The target is a GNAT family N-acetyltransferase from an unclassified Acidocella.

Target sequence: MSLTARRAAAADAALLLRLSRDFHLEDGSPLDAAAEATIAHVAAGEPLAPAYILELDGETAGFFILTLGYSVENGGADGFIDDLYLRPELRGRGLGRRAVELAIAAARELGIRALLLEVEAPNQRAYDLYRKMGFTDTKRRLLRQVIAAD

Starting nanobody, numbered sequentially along the chain: QVQLVESGGGVVQPGRSLRLSCAASGSLEDSKSVGWYRQAPGKQRELVASINIREDKRNYADSVKGRFTISRDNSKNTMYLQMNSLKPEDTAVYYCYARPDGYYRVLDDDDGIYWGQGTQVTVSS

Predicted complex (target, then binder):
Amino acid sequence: MSLTARRAAAADAALLLRLSRDFHLEDGSPLDAAAEATIAHVAAGEPLAPAYILELDGETAGFFILTLGYSVENGGADGFIDDLYLRPELRGRGLGRRAVELAIAAARELGIRALLLEVEAPNQRAYDLYRKMGFTDTKRRLLRQVIAAD
Amino acid sequence: QVQLVESGGGVVQPGRSLRLSCAASGSLEDSKSVGWYRQAPGKQRELVASINIREDKRNYADSVKGRFTISRDNSKNTMYLQMNSLKPEDTAVYYCYARPDGYYRVLDDDDGIYWGQGTQVTVSS
């Protein structure tokens, strides 16, 4: 069995929306209408947010979204793993590590020089895994301010 | 390590109600979210309802909204799914889950989620 990733296309908009709804409901933070519209835009090929469908033996397994930036500190293109989701029946099988490896491979193909992700402080297990995979702790806080539109 | 045990499943006629329980061996208050998935034969698991623990916010899939209610009793470390107006389409194995506090945008080799063993709900005349 082999997990693979393919770039999402406009035809995948309904699939990507379904997977993202499941992810956010499980997380306890459901998507609103604006977020659902954004997913359709992402599937149609938003240059700043390439999305990928994960497949296991030709069956849909999940998705990930990268968000792209440009960083003086990182010497060029960089990005975040914004979302990465495996269907719950596929978890606990080592496929999470494979999915992150596929995201790193996608980042390399896109010319990304640094790939970032967030780990909440209590999740020591994920932190240790990502360190073993080559991620380093920036030791910085990530702060967010919502900017209201008029 | 949290163990989850579902109960309350059974066979009922359409239009009737069932209440599922999920007893946890540890505190549900340590979770980011808890909830219920279901899986019909030959189908993928689908999320039914969840609770965001910190915000005490309940969420539902469109297919069950207005008919199902999720709740919890922290003193008993138990969550519940009240299923009203049951339809044949609700027939499935129902699994409770608890997602520990942590980052959920990227999964590791150990998915970090705890699952119950499932309880069968069958809605048929």
């Amino acid at each position: 069995m082999s997990l693979t990733a393919r770039r999402a296309a406009a035809a995948d908009a309904a699939l990507l929306l379904r997977l993202s709804r499941d992810f956010h409901l499980e997380d306890g933070s459901p998507l609103d209408a604006a977020a659902e519209a954004t997913i359709a835009h992402v599937a149609a090929g938003e240059p700043l947010a390439p999305a990928y469908i994960l497949e296991l033996d030709g069956e849909t397994a999940g998705f990930f979204i990268l968000t792209l930036g440009y960083s003086v500190e990182n010497g060029g293109a960089d990005g975040f793993i914004d979302d990465l989701y495996l269907r719950p029946e596929l978890r606990g099988r080592g496929l999470g590590r494979r999915a992150v490896e596929l995201a790193i491979a996608a980042a390399r193909e896109l010319g990304i020089r640094a790939l970032l992700l967030e780990v909440e402080a209590p999740n020591q297990r994920a932190y240790d895994l990502y360190r073993k995979m080559g991620f380093t702790d920036t030791k910085r806080r990530l702060l967010r301010q919502v900017i209201a539109a008029d | 390590q949290v163990q989850l045990v579902e109960s309350g499943g059974g066979v009922v006629q359409p239009g009737r109600s069932l209440r599922l329980s999920c007893a946890a061996s540890g505190s549900l208050e340590d979770s980011k979210s808890v909830g219920w998935y279901r899986q019909a034969p030959g189908k993928q698991r689908e999320l039914v309802a969840s609770i965001n623990i910190r915000e005490d916010k309940r969420n539902y899939a469109d297919s069950v909204k207005g008919r199902f209610t999720i709740s919890r009793d922290n003193s008993k470390n138990t969550m519940y799914l009240q299923m009203n107006s049951l339809k044949p389409e609700d027939t499935a194995v129902y699994y409770c889950y608890a997602r520990p506090d942590g980052y959920y945008r990227v999964l590791d080799d150990d998915d970090g989620i705890y699952w119950g063993q499932g309880t069968q709900v069958t809605v048929s005349s």

All structures described here, and every gain, loss or lack of change in binding, are computed rather than measured.

The first design makes the replacements G102P, Y103N, Y104V and D109E in the binder's CDR3. G102, Y103 and Y104 only graze the target, around E118, E120, F23 and D27, while D109 rests against target G94. Predicted affinity decreases, and the starting nanobody remains the parent sequence. The variant cannot be placed reliably on the target, so contacts offer no explanation.

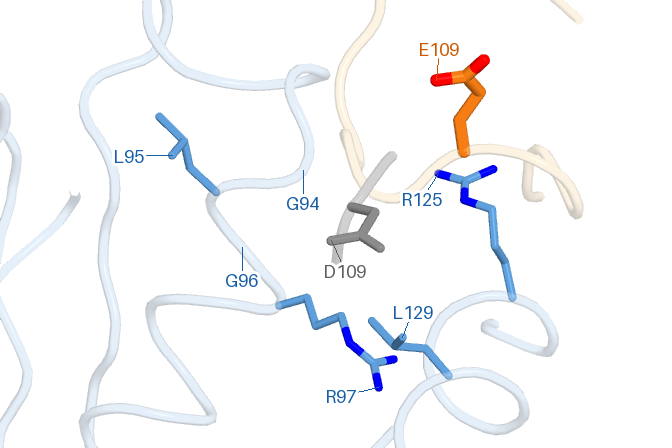
D109E overlaid on the earlier pose near target G94, G96 and R125, with the old side chain gray, the new one orange and target residues blue. The close-ups each come from a single predicted structure, whose polar contacts are dashed; the text follows the consensus of the predictions, so the two can differ.

The second design combines Y103N, R105I, D108T and G112Q, all in CDR3. R105 forms salt bridges with target D82 and D83 and a backbone hydrogen bond with target L84; the other three make little or no contact. Predicted binding is essentially unchanged. I105 merely brushes L84, but T108 settles against target A126, L129 and Y130, which may offset the lost salt bridges.

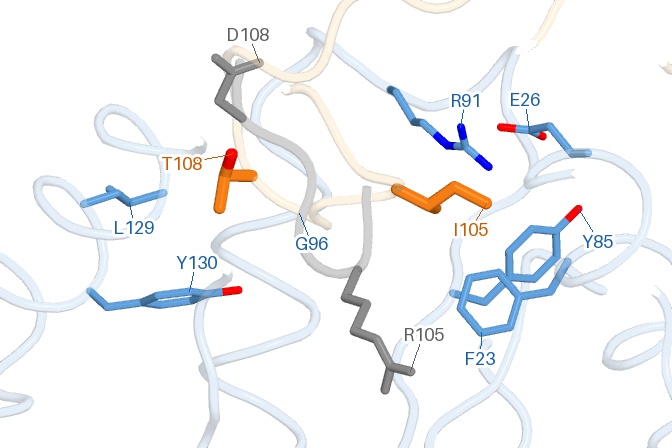
R105I and D108T, with target F23, Y85, L129 and Y130.

S33A in CDR1 is next tested with Y103L, V106S and D111G. S33 hydrogen-bonds to the backbone of target E26, V106 lies against target L84, and Y103 and D111 touch only lightly. Predicted affinity stays about the same. Alanine cannot make the serine's bond and S106 leaves L84, but binder L107 takes over that contact and binder R99 gains a salt bridge with target D27, suggesting compensation within the loop.

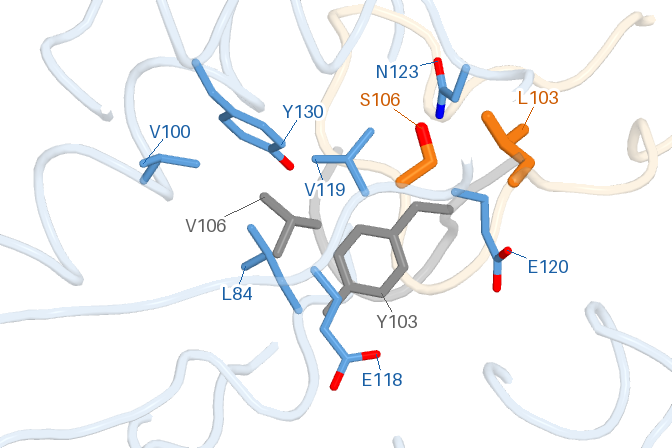
V106S and Y103L, with target L84, E120 and N123.

The fourth design carries R99L, G102P and D108F in CDR3. R99 pairs with target E26 but sits near the like-charged target R91; G102 skims target E120, and D108 skims target G96 and Y130. There is no appreciable change in predicted binding. L99 still lies against E26, P102 meets target E120, P122 and N123, and F108 covers target G96, R97, L129 and Y130. The added packing may balance the loss of the salt bridge and of binder D109's contact.

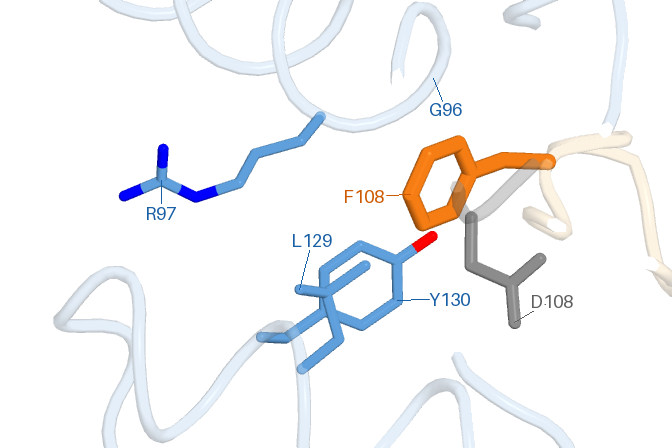
D108F, with target G96, R97, L129 and Y130.

S50F and N59S in CDR2 accompany Y97I and D111F in CDR3. S50, N59 and Y97 hydrogen-bond to the backbone of target L25, G28 and E26, respectively, while D111 is marginal. Predicted binding is reduced. F50 rests on E26, S59 bonds to L25 instead, and F111 reaches target R125 and L129, but I97 scarcely holds E26. Removing two hydroxyl groups that grip the target backbone is a plausible cause, although binder D110 also loses its salt bridge with R125.

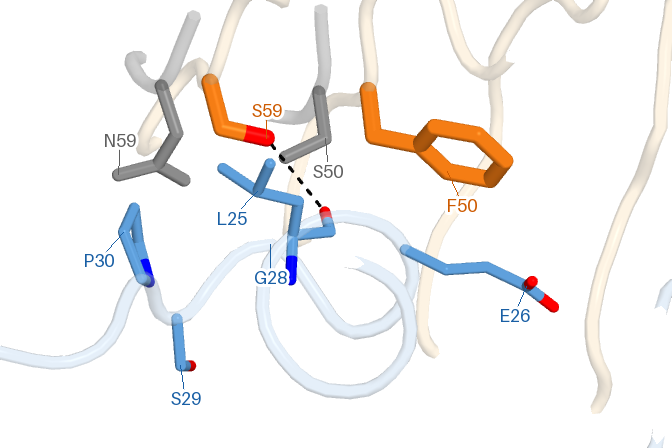
N59S and S50F, with target L25, E26, G28 and P30.

The sixth design joins E29S and K32H in CDR1 to Y103L and V106S. Binder E29 has no stable contact, K32 forms a salt bridge with target D27, Y103 is peripheral and V106 touches target L84. Predicted affinity holds level. H32 hydrogen-bonds to both the side chain and backbone of D27, and L103 nestles against target F23, D27 and Y85. These contacts may make up for the lysine's charge and for binder R105's lost bonds to target D83 and L84.

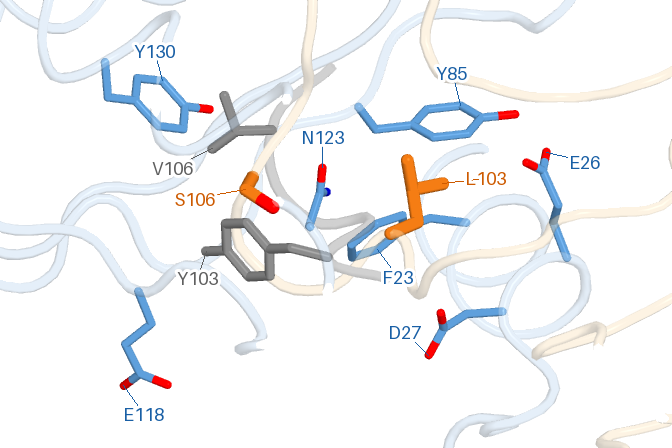
Y103L and V106S, with target F23, D27, Y85 and N123.

Y103L, V106S and D111G are then tested with S33 intact. Of the three original residues, only V106 has a firm contact, with target L84. Predicted binding is effectively unaltered. All three new residues touch lightly, while binder L107 moves onto target Y130. The result matches the third design, suggesting that the S33 hydrogen bond contributes little in this background.

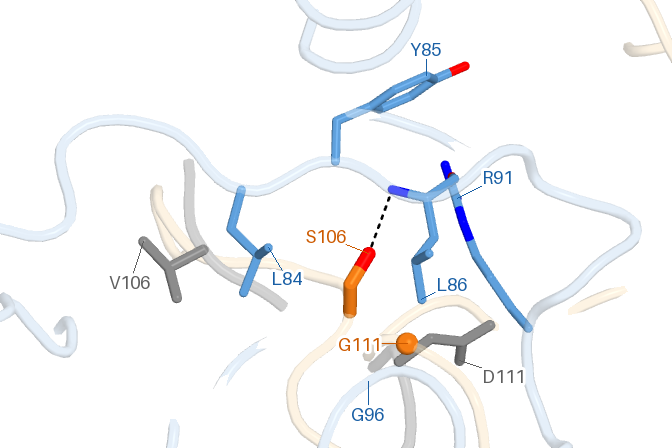
V106S and D111G, with target L84, Y85, L86 and R91.

The eighth design introduces S50D, Y97R and D110S. S50 and Y97 bond to the backbone of target L25 and E26, and D110 forms a salt bridge with target R125. Predicted affinity decreases sharply, and no dependable binding pose emerges. An aspartate near the acidic E26 could be repelled, and arginine may be a poor substitute for the tyrosine ring, but neither effect can be separated from the removal of D110's charge.

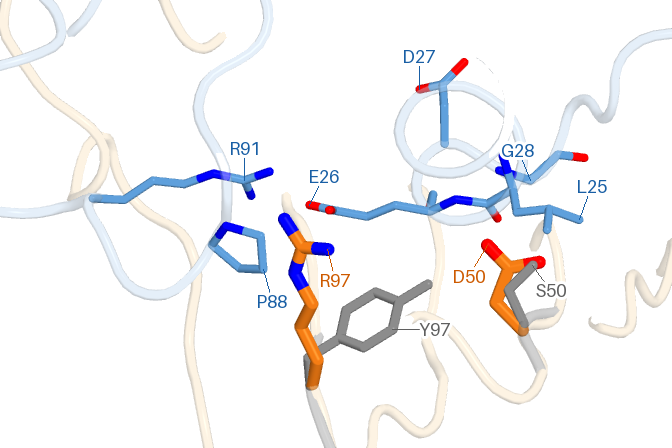
Y97R and S50D overlaid on the earlier pose, with target L25, E26 and R91.

G102S, Y103L, D108I and I113R alter four CDR3 residues with only glancing contacts, I113's being with target E26 and R91. Predicted binding is reduced, and the pose is uncertain. R113 might be repelled by R91, but there are no reliable contacts to support this.

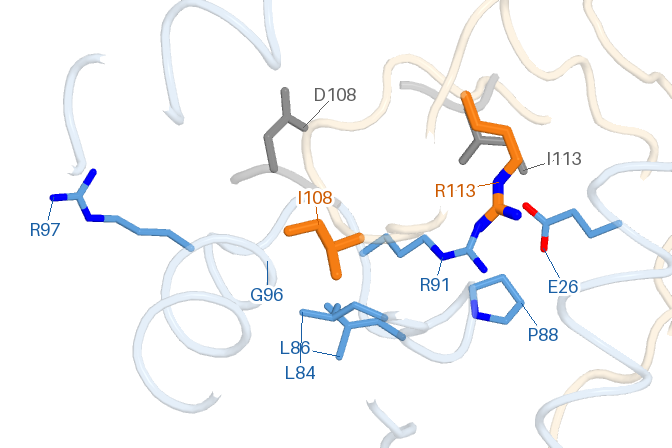
D108I and I113R overlaid on the earlier pose, with target E26, R91 and G96.

The tenth design groups V106S, L107F and D108I. V106 rests on target L84, L107 brushes target L84, L86 and R91, and D108 brushes target G96 and Y130. Predicted affinity is comparable to that of the parent sequence. S106 hydrogen-bonds to Y130, F107 lies against target F23, L84 and Y85, and I108 meets target G96, V100, L129 and Y130. The nonpolar side chains suit these surfaces, yet the contacts do not explain why no gain follows.

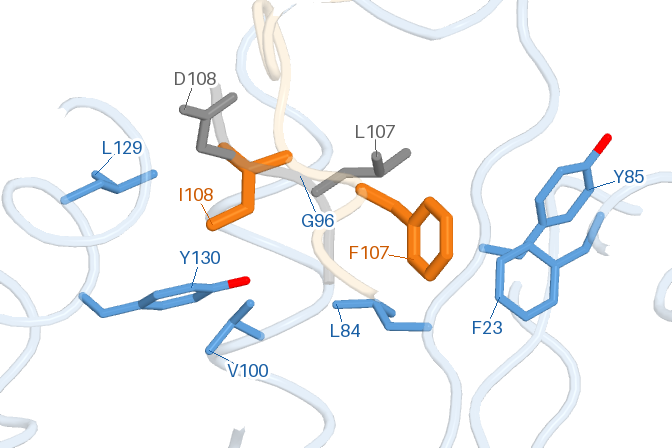
L107F and D108I, with target F23, Y85, L129 and Y130.

D101Y and L107F place aromatic rings in CDR3, where D101 just reaches target P122 and L107 is loosely engaged. Predicted binding remains much as it was. Y101 lies against P122, and F107 contacts target F23, E26 and Y85 and bonds to the L84 backbone. Binder R105 now approaches target R144, and repulsion between them may cancel the benefit.

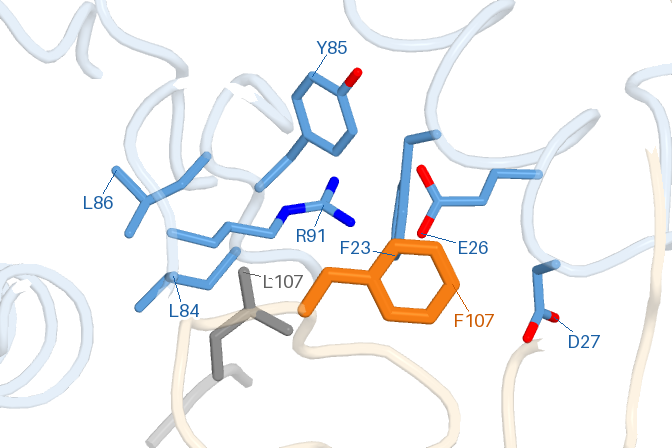
L107F, with target F23, E26, L84 and Y85.

The twelfth design makes D101V, Y103T and I113N. D101 grazes target P122, Y103 target E118 and E120, and I113 target E26 and R91. Predicted affinity increases, and this becomes the parent sequence. V101 and T103 remain marginal, but N113 hydrogen-bonds to E26, and binder R99 switches its salt bridge from E26 to target D27, escaping R91. These changes, or the removal of an acid near E120, could account for the gain.

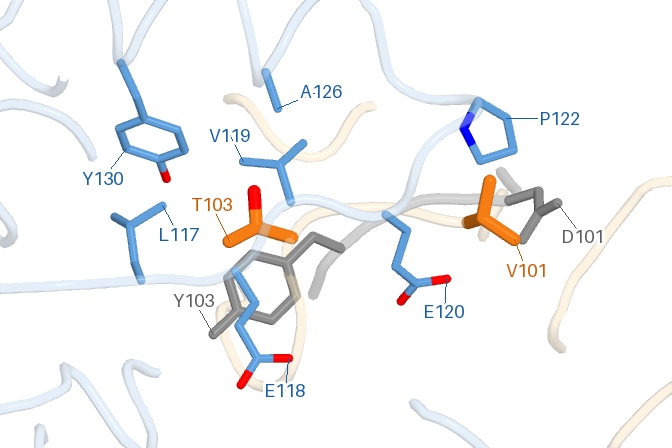
Y103T and D101V, with target E118, E120 and P122.

S33V, N59S and L107N follow, one in each CDR. In the new parent sequence, S33 bonds to the target E26 backbone and N59 touches target L25 and P30. L107 lies against target F23, E26 and Y85, with backbone bonds to target L84 and L86. Predicted binding is reduced. V33 rests on target D27 and G28, S59 keeps only P30, and N107 contacts only target R91. Withdrawing leucine from a largely aromatic patch is a likely, though not isolated, cause.

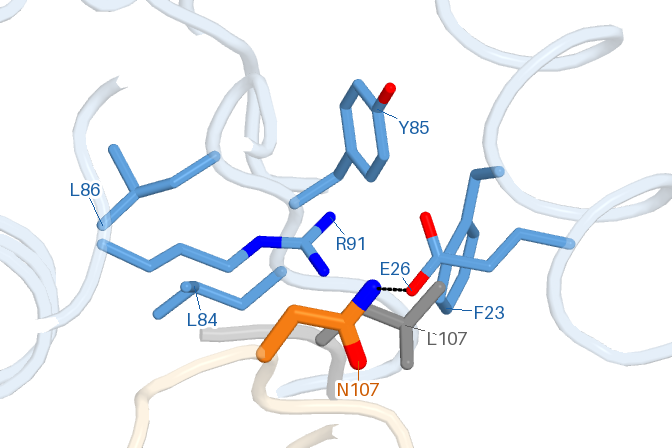
L107N, with target F23, Y85 and R91.

The fourteenth design pairs K32H with Y104R. K32 now forms salt bridges with target D27 and E120, and Y104 rests against target E118. A decrease in predicted affinity results. H32 bonds to D27 alone, and R104 touches E120 without forming a salt bridge. Binder L107 also loses target F23, E26 and L84, so the cost may lie partly in a disturbed loop.

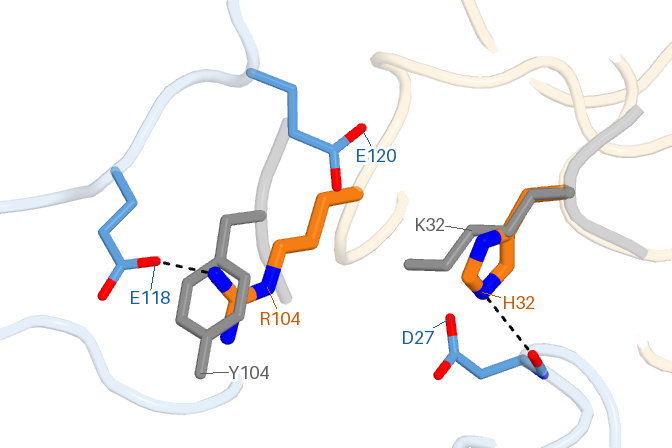
Y104R and K32H, with target D27, E118 and E120.

V101Y, T103L, Y104G and D108F are introduced together. V101 and T103 sit loosely near target E120, Y104 contacts target E118, and D108 lies against target L86 and G96. Predicted binding is improved, and all four pass into the parent sequence. Y101 has no stable contact, the L103 backbone bonds to target N123, and F108 covers target G96, V100, L129 and Y130. Phenylalanine suits that nonpolar patch, but it brought no net gain in the fourth design, so its partners, perhaps the flexible G104, may matter.

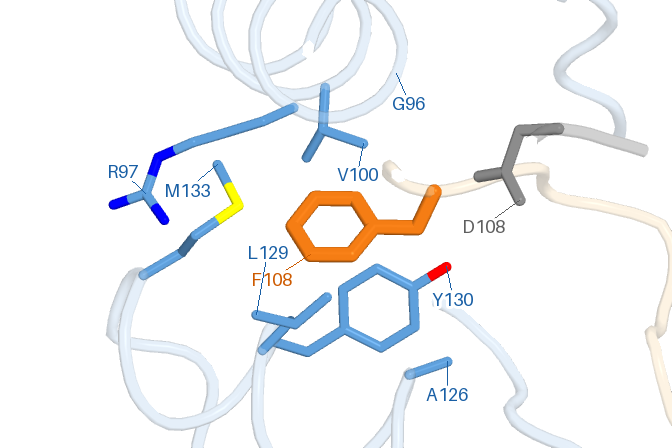
D108F, with target G96, V100, L129 and Y130.

The sixteenth design combines K32H, R99L and G102P. K32 pairs with target D27, R99 pairs with target E26 and D27 while lying close to target R91, and G102 skims target E120, P122 and N123. Predicted affinity increases, making this the parent sequence. The binder shifts on the target: H32 hydrogen-bonds to D27, L99 rests on E26, P102 meets E120, and binder Y101 engages P122 and N123. Proline may steady the loop while leucine removes the repulsion from R91. All three replacements appeared earlier without a gain, so the benefit probably depends on context.

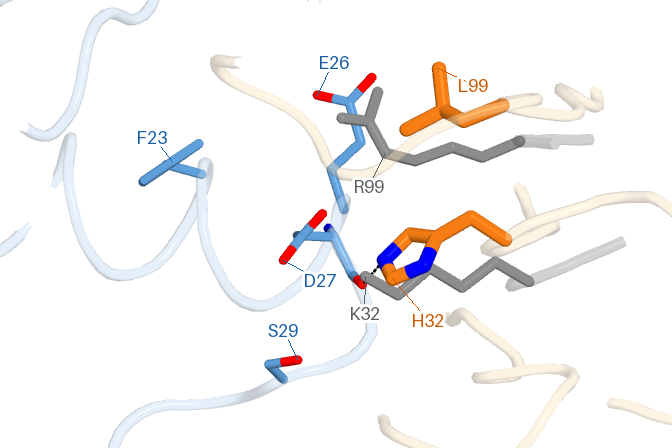
R99L and K32H, with target F23, E26 and D27.

V106T and L107F are then made in CDR3, where V106 brushes target N123 and Y130 and L107 now lies against target L129 and Y130. Predicted binding is improved, and both enter the parent sequence. T106 only grazes N123 and F107 has no persistent contact, so the interface does not explain the gain.

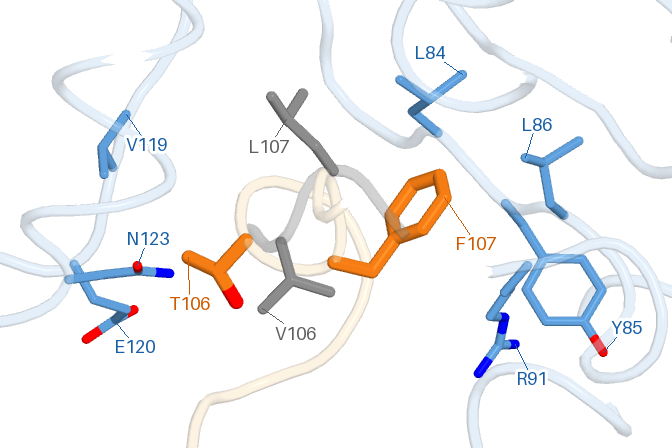
L107F and V106T, with target L84, Y85 and N123.

The eighteenth design makes L28I in CDR1, R54A in CDR2 and N113E in CDR3, none of which replaces a residue in stable contact with the target. Predicted affinity decreases. The new residues are equally detached; binder D110 gains a salt bridge with target R125, while binder L103 loses target Y85. Added negative charge facing an acidic surface might contribute, but the cause is unclear.

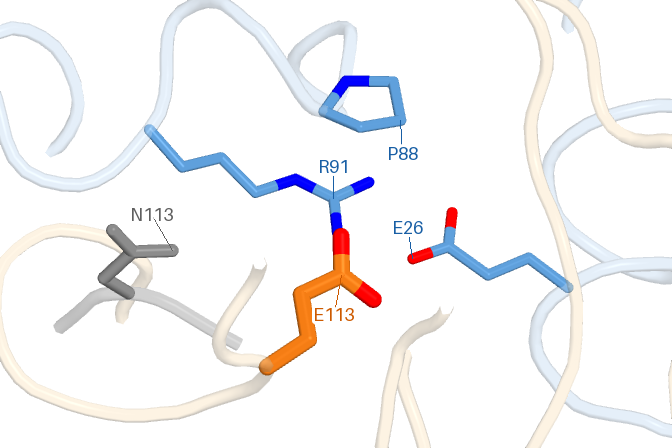
N113E, with target E26, P88 and R91.

The best design is the seventeenth, with far higher predicted affinity than the starting nanobody and a confidently modelled interface. It carries K32H, R99L, D101Y, G102P, Y103L, Y104G, V106T, L107F, D108F and I113N.

Final sequence: QVQLVESGGGVVQPGRSLRLSCAASGSLEDSHSVGWYRQAPGKQRELVASINIREDKRNYADSVKGRFTISRDNSKNTMYLQMNSLKPEDTAVYYCYALPYPLGRTFFDDDGNYWGQGTQVTVSS

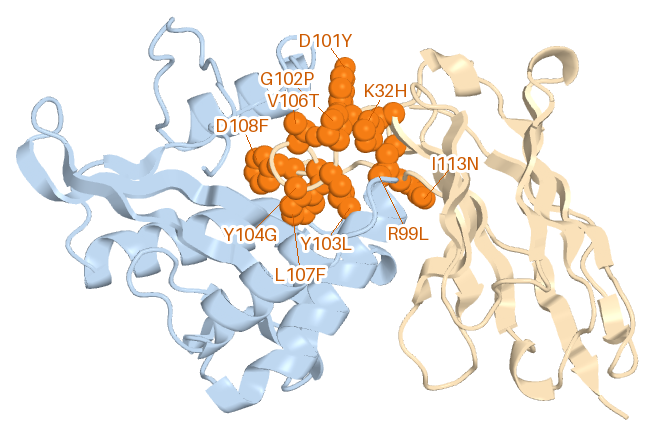
The final complex, with the target pale blue, the binder pale orange and side chains that differ from the start as orange spheres.

The predictions favor a binder that surrounds target L25 to G28 with hydrogen bonds from H32, S33, Y37, S50, N52 and Y97, supported by nonpolar L47 and L99. Framework Q44, R45 and W115 cover target R87 to E89. In CDR3, the favored combination places aromatic Y101 on target P122 and N123, P102 on target E120, L103 against target F23 and Y85, and positively charged R105 on target D82, although one design tolerates losing that arginine. Phenylalanines at binder positions 107 and 108 accompany gains but hold no firm contact in the final pose, so they may act through loop shape.

The predictions disfavor replacing binder S50 and Y97 together, and designs with a charged residue at position 113 or asparagine at 107 also lose predicted affinity. Because replacements always come in groups, these preferences apply most safely to combinations, and extra contacts alone do not ensure better predicted binding.